Researcher: The target is a GNAT family acetyltransferase from Lacticaseibacillus: MLREAQFIDLGAIVHLYQQLTAEMATMAPETYRPLTSDNRQYFADYLQNDLARLFVTETAGTLSGFALVVLARTGDNAEFVPQHFAQLIDLYVIPAQRHQGLAKQLMDAVTAFAKSHDATFIQLNVLNANQTAQQVYAKAGFEPVSLILQKPLN

The starting nanobody, numbered sequentially along its chain, is: DVQLVESGGGLVQPGGSLRLSCAASGRTFSDYEMGWFRQAPGKEREFIGAINPSGDIAYYALSEKGRFTISRDNSKNTLYLQMNSLRPEDTAVYYCAARRGGLLLTGNADYWGQGTLVTVSS

Predicted structure:
Amino acid sequence: MLREAQFIDLGAIVHLYQQLTAEMATMAPETYRPLTSDNRQYFADYLQNDLARLFVTETAGTLSGFALVVLARTGDNAEFVPQHFAQLIDLYVIPAQRHQGLAKQLMDAVTAFAKSHDATFIQLNVLNANQTAQQVYAKAGFEPVSLILQKPLN
Amino acid sequence: DVQLVESGGGLVQPGGSLRLSCAASGRTFSDYEMGWFRQAPGKEREFIGAINPSGDIAYYALSEKGRFTISRDNSKNTLYLQMNSLRPEDTAVYYCAARRGGLLLTGNADYWGQGTLVTVSS
Repeated sequence: MLREAQFIDLGAIVHLYQQLTAEMATMAPETYRPLTSDNRQYFADYLQNDLARLFVTETAGTLSGFALVVLARTGDNAEFVPQHFAQLIDLYVIPAQRHQGLAKQLMDAVTAFAKSHDATFIQLNVLNANQTAQQVYAKAGFEPVSLILQKPLN
Repeated sequence: DVQLVESGGGLVQPGGSLRLSCAASGRTFSDYEMGWFRQAPGKEREFIGAINPSGDIAYYALSEKGRFTISRDNSKNTLYLQMNSLRPEDTAVYYCAARRGGLLLTGNADYWGQGTLVTVSS
């Protein structure tokens, strides 16, 4: 069941986030380390901010996924075209519940939120190593806009 | 460790404009989310807007109706707030804030400036 998160969900969301960062640390250990601290206040702050929405999926009384989205605009520099968009910060579904349409439900909710606030696109960052997520996002209509490249030295 | 110093506050008439600056000390300015908050007497601190480290993504409070614009110049370690069409209810102390490693949308900043007073009155 898709719904907006409430304060009572914060403990479960922190747990899901810790699982997300652990998976990222496995894929890109040079970029991520597993999170072991309680980030409850971080998510609580988003619940109180009208710019943000925190969606959850609940399966049999337990949270199975979440998405965090924030309304954004392009920066006001002479070189940037002004645009309003939604930044999808986190999207996670636990492994046991993947391939059951939960990611699509979360993205549909994000899309509805973005559209209701005149956003013209949704933007996210995804690790190059995370090919499964890239395929999910491509199937959902996301296209790459820019790349970050690194050249190791020594 | 970052020190933030706001400037540009003062007295302005309704309908006027004002540009606030926030000078940051430290060579890692470009690593920080930067933002503006304000606090009117007797009220809670209010988010105005924030801008990511590269300056290509900005976030504005929904109550902001396009009168305020946030920008940054990483070559000068400076954050700006352009305020137009000022109203008496914009009277407040304006604070610059910085956060590393996350979005700056609430009072979750790592560093705060001392504030600069903006007074809008006829």

Modeller: Every structure and outcome here is a computed prediction, with no binding measurements behind it.

Researcher: The first trial is L103I. The binder's Leu103, in CDR3, rests against the target's Tyr46 and Val70. How does the substitution alter the interaction?

Modeller: The predicted interaction is enhanced, and this becomes the working design. Ile103 touches the target's Val70 and Ile89. Branching closer to the backbone may fit this hydrophobic patch better.

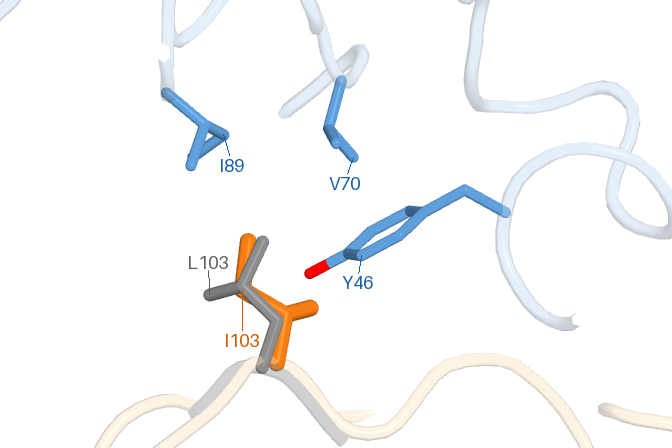
L103I, with the old side chain gray, the new one orange, and target residues Tyr46, Val70 and Ile89 blue. The close-ups each come from a single predicted structure, whose polar contacts are dashed; some don't hold up in repeat predictions, and the text doesn't count them.

Researcher: Leu105 in CDR3 lies against the target's Tyr46, Asn49 and Val70, and its backbone hydrogen-bonds to Asn49. Is complex formation favoured or disfavoured by L105P?

Modeller: Strongly disfavoured in the prediction, so Leu105 stays. The variant cannot be placed reliably on the target. Proline restricts the backbone and lacks leucine's reach, which could disturb both the bond and the packing.

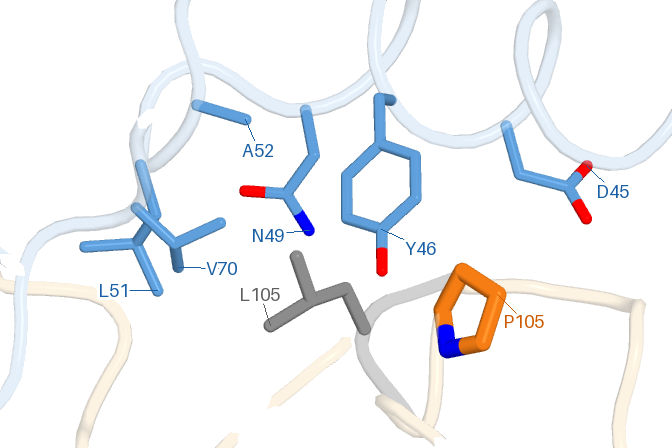
L105P laid onto the earlier pose, near target residues Tyr46, Asn49 and Val70.

Researcher: Arg99 in CDR3 touches the target's Tyr42. Does R99G strengthen binding?

Modeller: No, predicted binding gets much weaker, and the substitution is dropped. No dependable bound arrangement emerges. Glycine removes the side chain that meets the target's helix and may also loosen the loop.

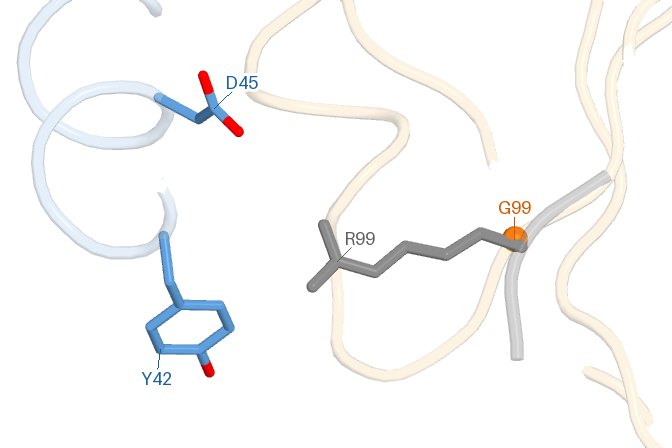
R99G laid onto the earlier pose, with target residues Tyr42 and Asp45.

Researcher: Ile57 in CDR2 sits against the target's Phe85. If the working design acquires I57Q, which way would binding move?

Modeller: Sharply downward, the prediction says, so Ile57 remains. The binder's placement becomes uncertain. A flexible, polar amide is probably a poor replacement for a compact hydrocarbon beside that aromatic ring.

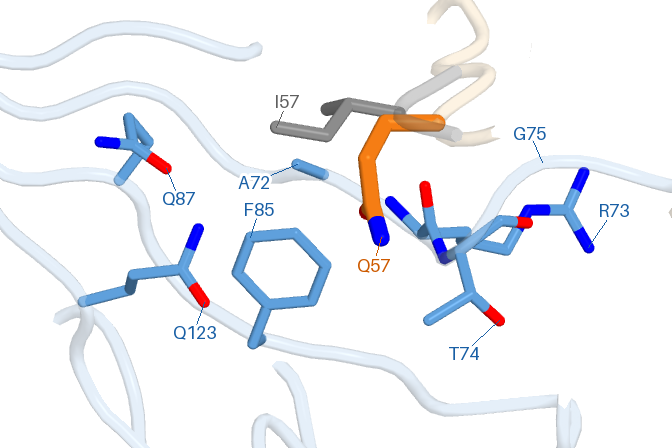
I57Q laid onto the earlier pose, near target residues Ala72, Phe85 and Gln87.

Researcher: Gly101 in CDR3 has no consistent contact with the target. What does G101R do to the interaction?

Modeller: It enhances the modelled interaction and is carried forward. Arg101 has no consistent contact either, so the contacts do not explain the gain.

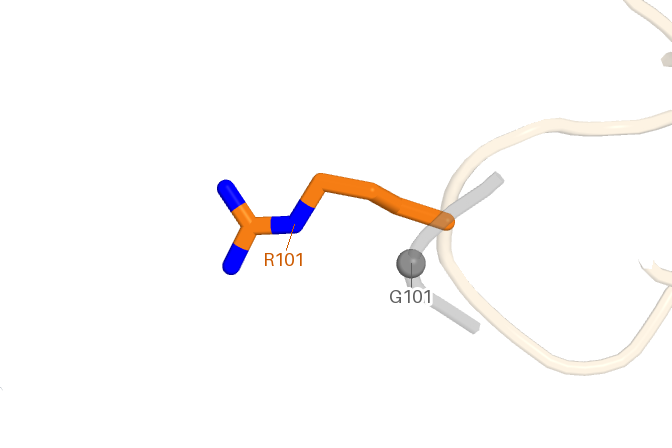
G101R, with no target residue close enough to be drawn.

Researcher: The binder's Ile103 now touches the target's Tyr46, Val70 and Ile89. Does I103F favour or disfavour the complex?

Modeller: It is predicted to disfavour it heavily, and Ile103 is retained. There is no trustworthy pose to inspect. Since leucine and isoleucine both fit, the rigid ring may simply be too bulky.

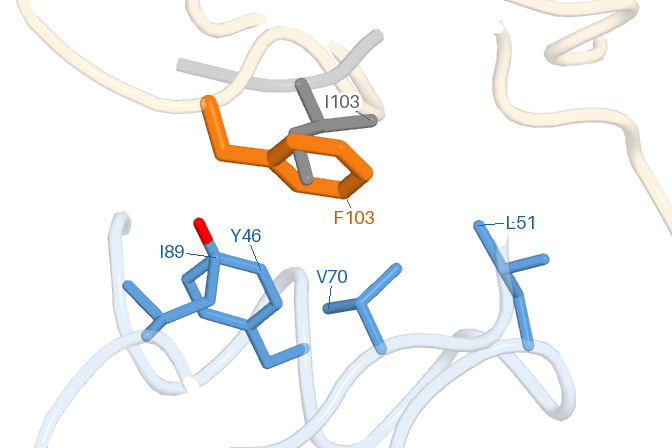
I103F with target residues Tyr46, Leu51, Val70 and Ile89.

Researcher: Next is A58D+Y59V+N108S. In CDR2, Ala58 shares a backbone hydrogen bond with the target's Arg73, and Tyr59 covers the target's Val70 and Ala72. In CDR3, Asn108 touches and hydrogen-bonds to the target's Asp45. Does the combination strengthen binding?

Modeller: No, binding is expected to be far weaker, and none is kept. The complex has no reliable geometry. A new charge beside the paired strands, loss of the aromatic ring or a shorter reach toward Asp45 could each contribute, but this trial cannot separate them.

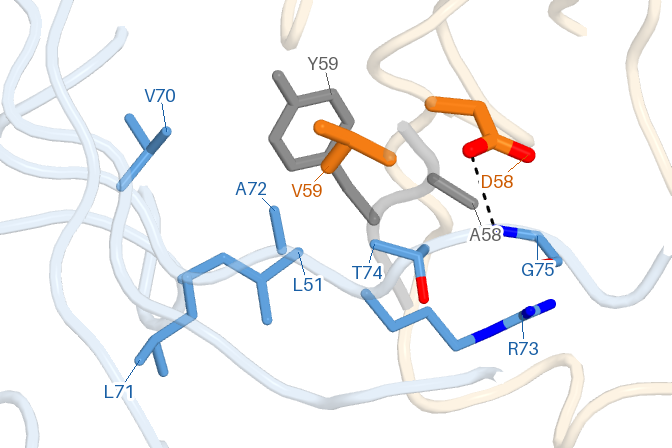
Y59V and A58D near target residues Val70, Ala72 and Arg73.

Researcher: The binder's Arg99 now forms a salt bridge with the target's Asp45. Where would binding go with R99K?

Modeller: Upward, by the prediction, and Lys99 joins the working design. The salt bridge persists. The binder's Thr106 gains a hydrogen bond to Asp45, while its Asn108 stops packing against that residue. Lysine's smaller charged group may let the loop settle differently around the carboxylate.

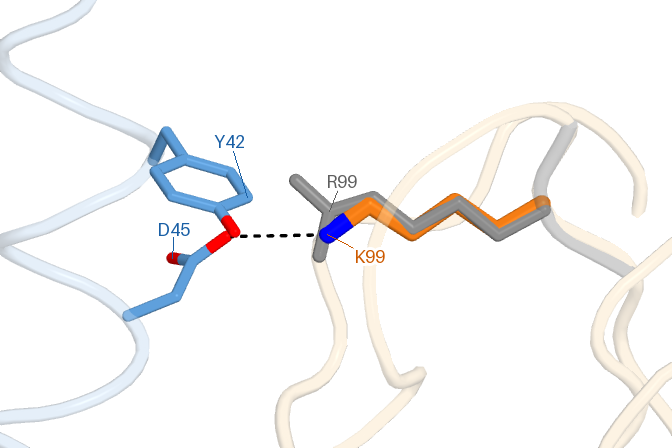
R99K with target residues Tyr42 and Asp45.

Researcher: The binder's Ala58 still pairs backbone to backbone with the target's Arg73. How does A58G change the interaction?

Modeller: It leaves the computed interaction about the same, so it is not adopted here. Gly58 keeps the hydrogen bond, plausibly because that needs no side chain. The binder's Arg101 also comes against the target's Tyr42, without evident net benefit.

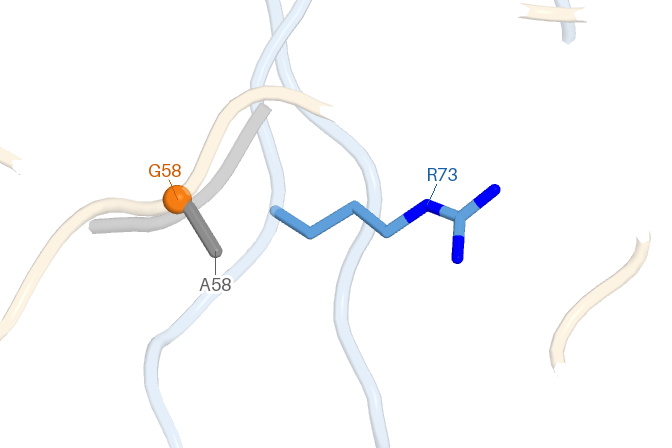
A58G with target residue Arg73.

Researcher: The binder's Leu105 contacts the target's Tyr46 and Asn49, with a backbone bond to the latter. Is complex formation favoured by L105V?

Modeller: It is strongly disfavoured in the prediction, and leucine stays. No convincing docked arrangement appears. Valine is hydrophobic but shorter, so together with the proline result this suggests that leucine's reach and shape matter.

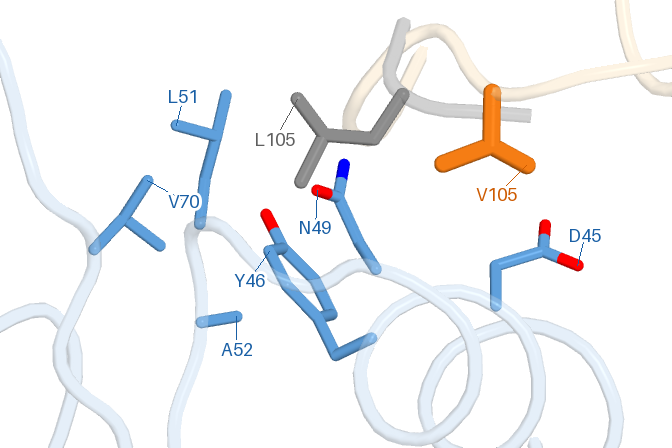
L105V near target residues Tyr46, Asn49 and Val70.

Researcher: Back to the binder's Ile57, against the target's Phe85. Does I57V strengthen binding?

Modeller: No, modelled binding gets much weaker, so isoleucine is kept. Val57 still touches Phe85, but CDR3 changes: Lys99 loses its salt bridge to the target's Asp45, and Ile103 its backbone hydrogen bond to the target's Tyr46, although Asn108 regains packing against Asp45. Trimming the side chain may shift how the whole binder sits.

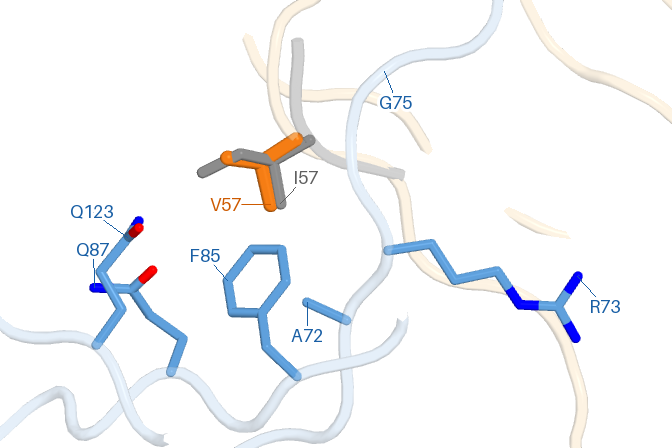
I57V near target residues Ala72, Phe85 and Gln87.

Researcher: The binder's Asn108 hydrogen-bonds to the target's Asp45. Suppose the working design takes N108P. Which direction does binding move?

Modeller: Steeply downward, as computed, and Asn108 remains. The variant has no well-defined position on the target. Proline cannot donate that hydrogen bond and may also bend the loop unfavourably.

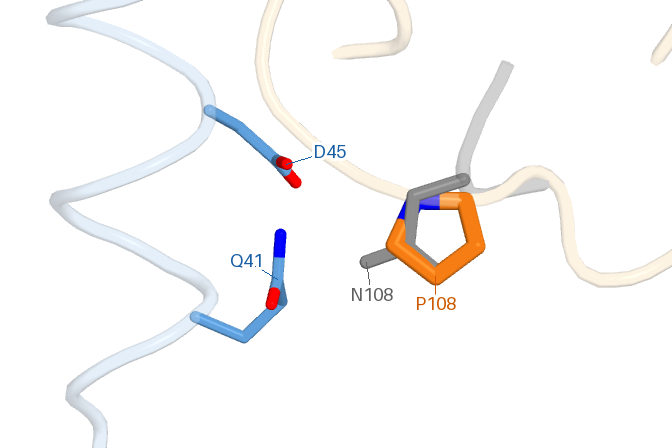
N108P laid onto the earlier pose, with target residues Gln41 and Asp45.

Researcher: Consider A58G+G107P. The binder's Ala58 has its backbone bond to the target's Arg73, while Gly107 in CDR3 makes no lasting contact. How is the interaction altered?

Modeller: It is predicted to be enhanced, and both substitutions carry forward. Gly58 keeps the bond, Pro107 has no regular partner, and the binder's Tyr59 gains a hydrogen bond to the target's Gln87. Because A58G alone changes little, the gain points to proline, by itself or together with glycine. It may stiffen CDR3 in a useful shape.

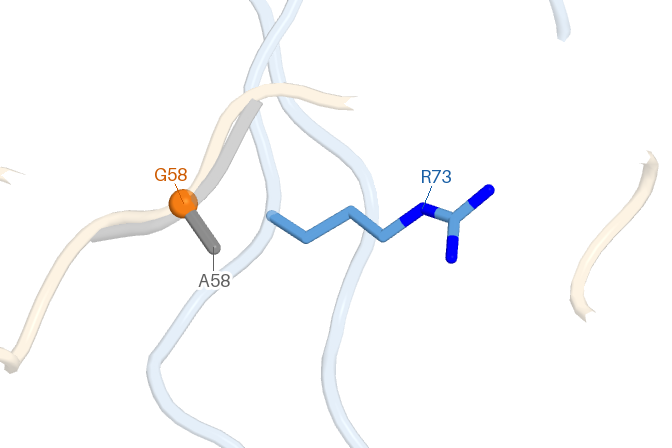
The A58G part of the pair, with target residue Arg73.

Researcher: Now E33N+G58V+R100K. Glu33 in CDR1 and Arg100 in CDR3 have no persistent target contacts, and the binder's Gly58 pairs with the backbone of the target's Arg73. Is the complex favoured or disfavoured?

Modeller: Favoured, according to the prediction, and all three enter the working design. Val58 keeps the backbone bond and adds packing against the target's Arg73 and Gly75. Asn33 and Lys100 find no steady partners, while the binder's Arg101 gains a hydrogen bond to the target's Asn39. Valine may fill spare room beside the strand, but no single substitution can be credited.

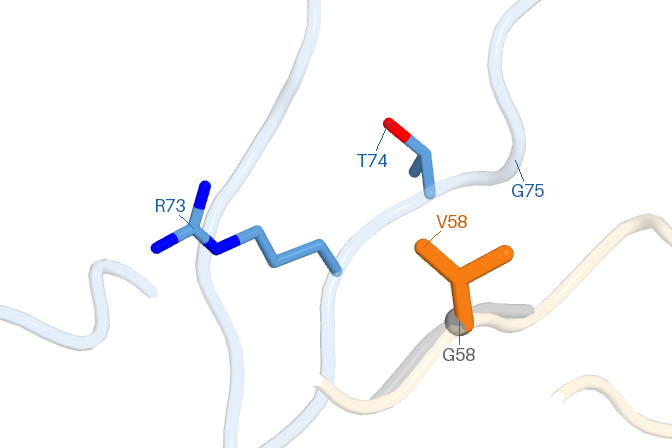
G58V with target residues Arg73, Thr74 and Gly75.

Researcher: Take I57N+Y59V+I103V. The binder's Ile57 meets the target's Phe85. Its Tyr59 covers the target's Val70 and Ala72 and hydrogen-bonds to Gln87. Its Ile103 touches the target's Tyr46 and Val70, with a backbone bond to Tyr46. Does this set strengthen binding?

Modeller: No, predicted binding is far weaker, and the working design is unchanged. No credible complex is available to examine. All three substitutions reduce nonpolar surface at packing positions, a likely cause, though their shares are unknown.

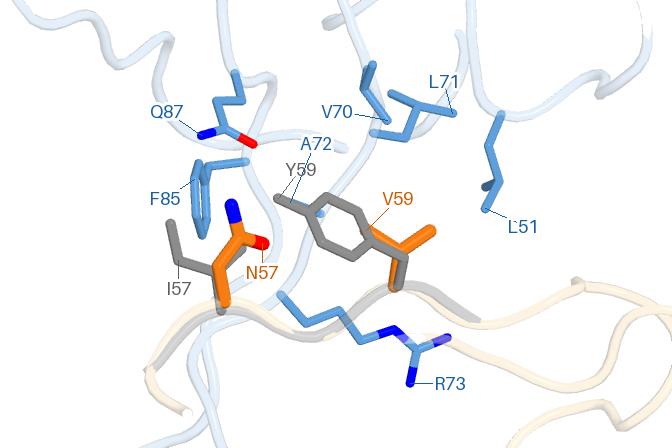
Y59V and I57N laid onto the earlier pose, near target residues Val70, Ala72, Phe85 and Gln87.

Researcher: Which design comes out best overall?

Modeller: The one carrying E33N+A58V+R99K+R100K+G101R+L103I+G107P relative to the start. It is predicted to bind far better than the starting nanobody, with a confidently modelled interface.

Its sequence is: DVQLVESGGGLVQPGGSLRLSCAASGRTFSDYNMGWFRQAPGKEREFIGAINPSGDIVYYALSEKGRFTISRDNSKNTLYLQMNSLRPEDTAVYYCAAKKRGILLTPNADYWGQGTLVTVSS

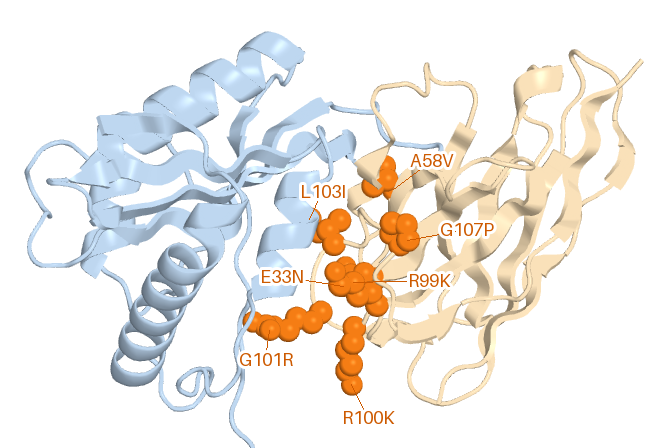
The whole final complex, with the target pale blue, the binder pale orange and side chains that differ from the start as orange spheres.

Researcher: What does this target want from a binder?

Modeller: The predictions favour a CDR2 whose backbone, at positions 56 and 58, pairs with the target's Gly75 and Arg73. Alanine, glycine and valine all preserve the bond at 58. Its neighbours appear more demanding: isoleucine at 57 against the target's Phe85, and tyrosine at 59 by the target's Val70, Ala72 and Gln87, although that tyrosine is only replaced in combinations. Framework residues Phe47, Tyr60, Leu62 and Thr69 add contacts whose importance is untested.

In CDR3, they favour closely fitting aliphatic side chains, Ile103 and Leu105, around the target's Tyr46. The target's Asp45 is best met by a positive charge at 99, preferably lysine, with hydrogen bonds from the binder's Thr106 and Asn108. Arginine at 101 helps, and proline at 107 probably does too.

They argue against a shorter or polar side chain at 57, glycine at 99, a bulky ring at 103, valine at 105, and proline at 105 or 108, where the loop hydrogen-bonds to the target.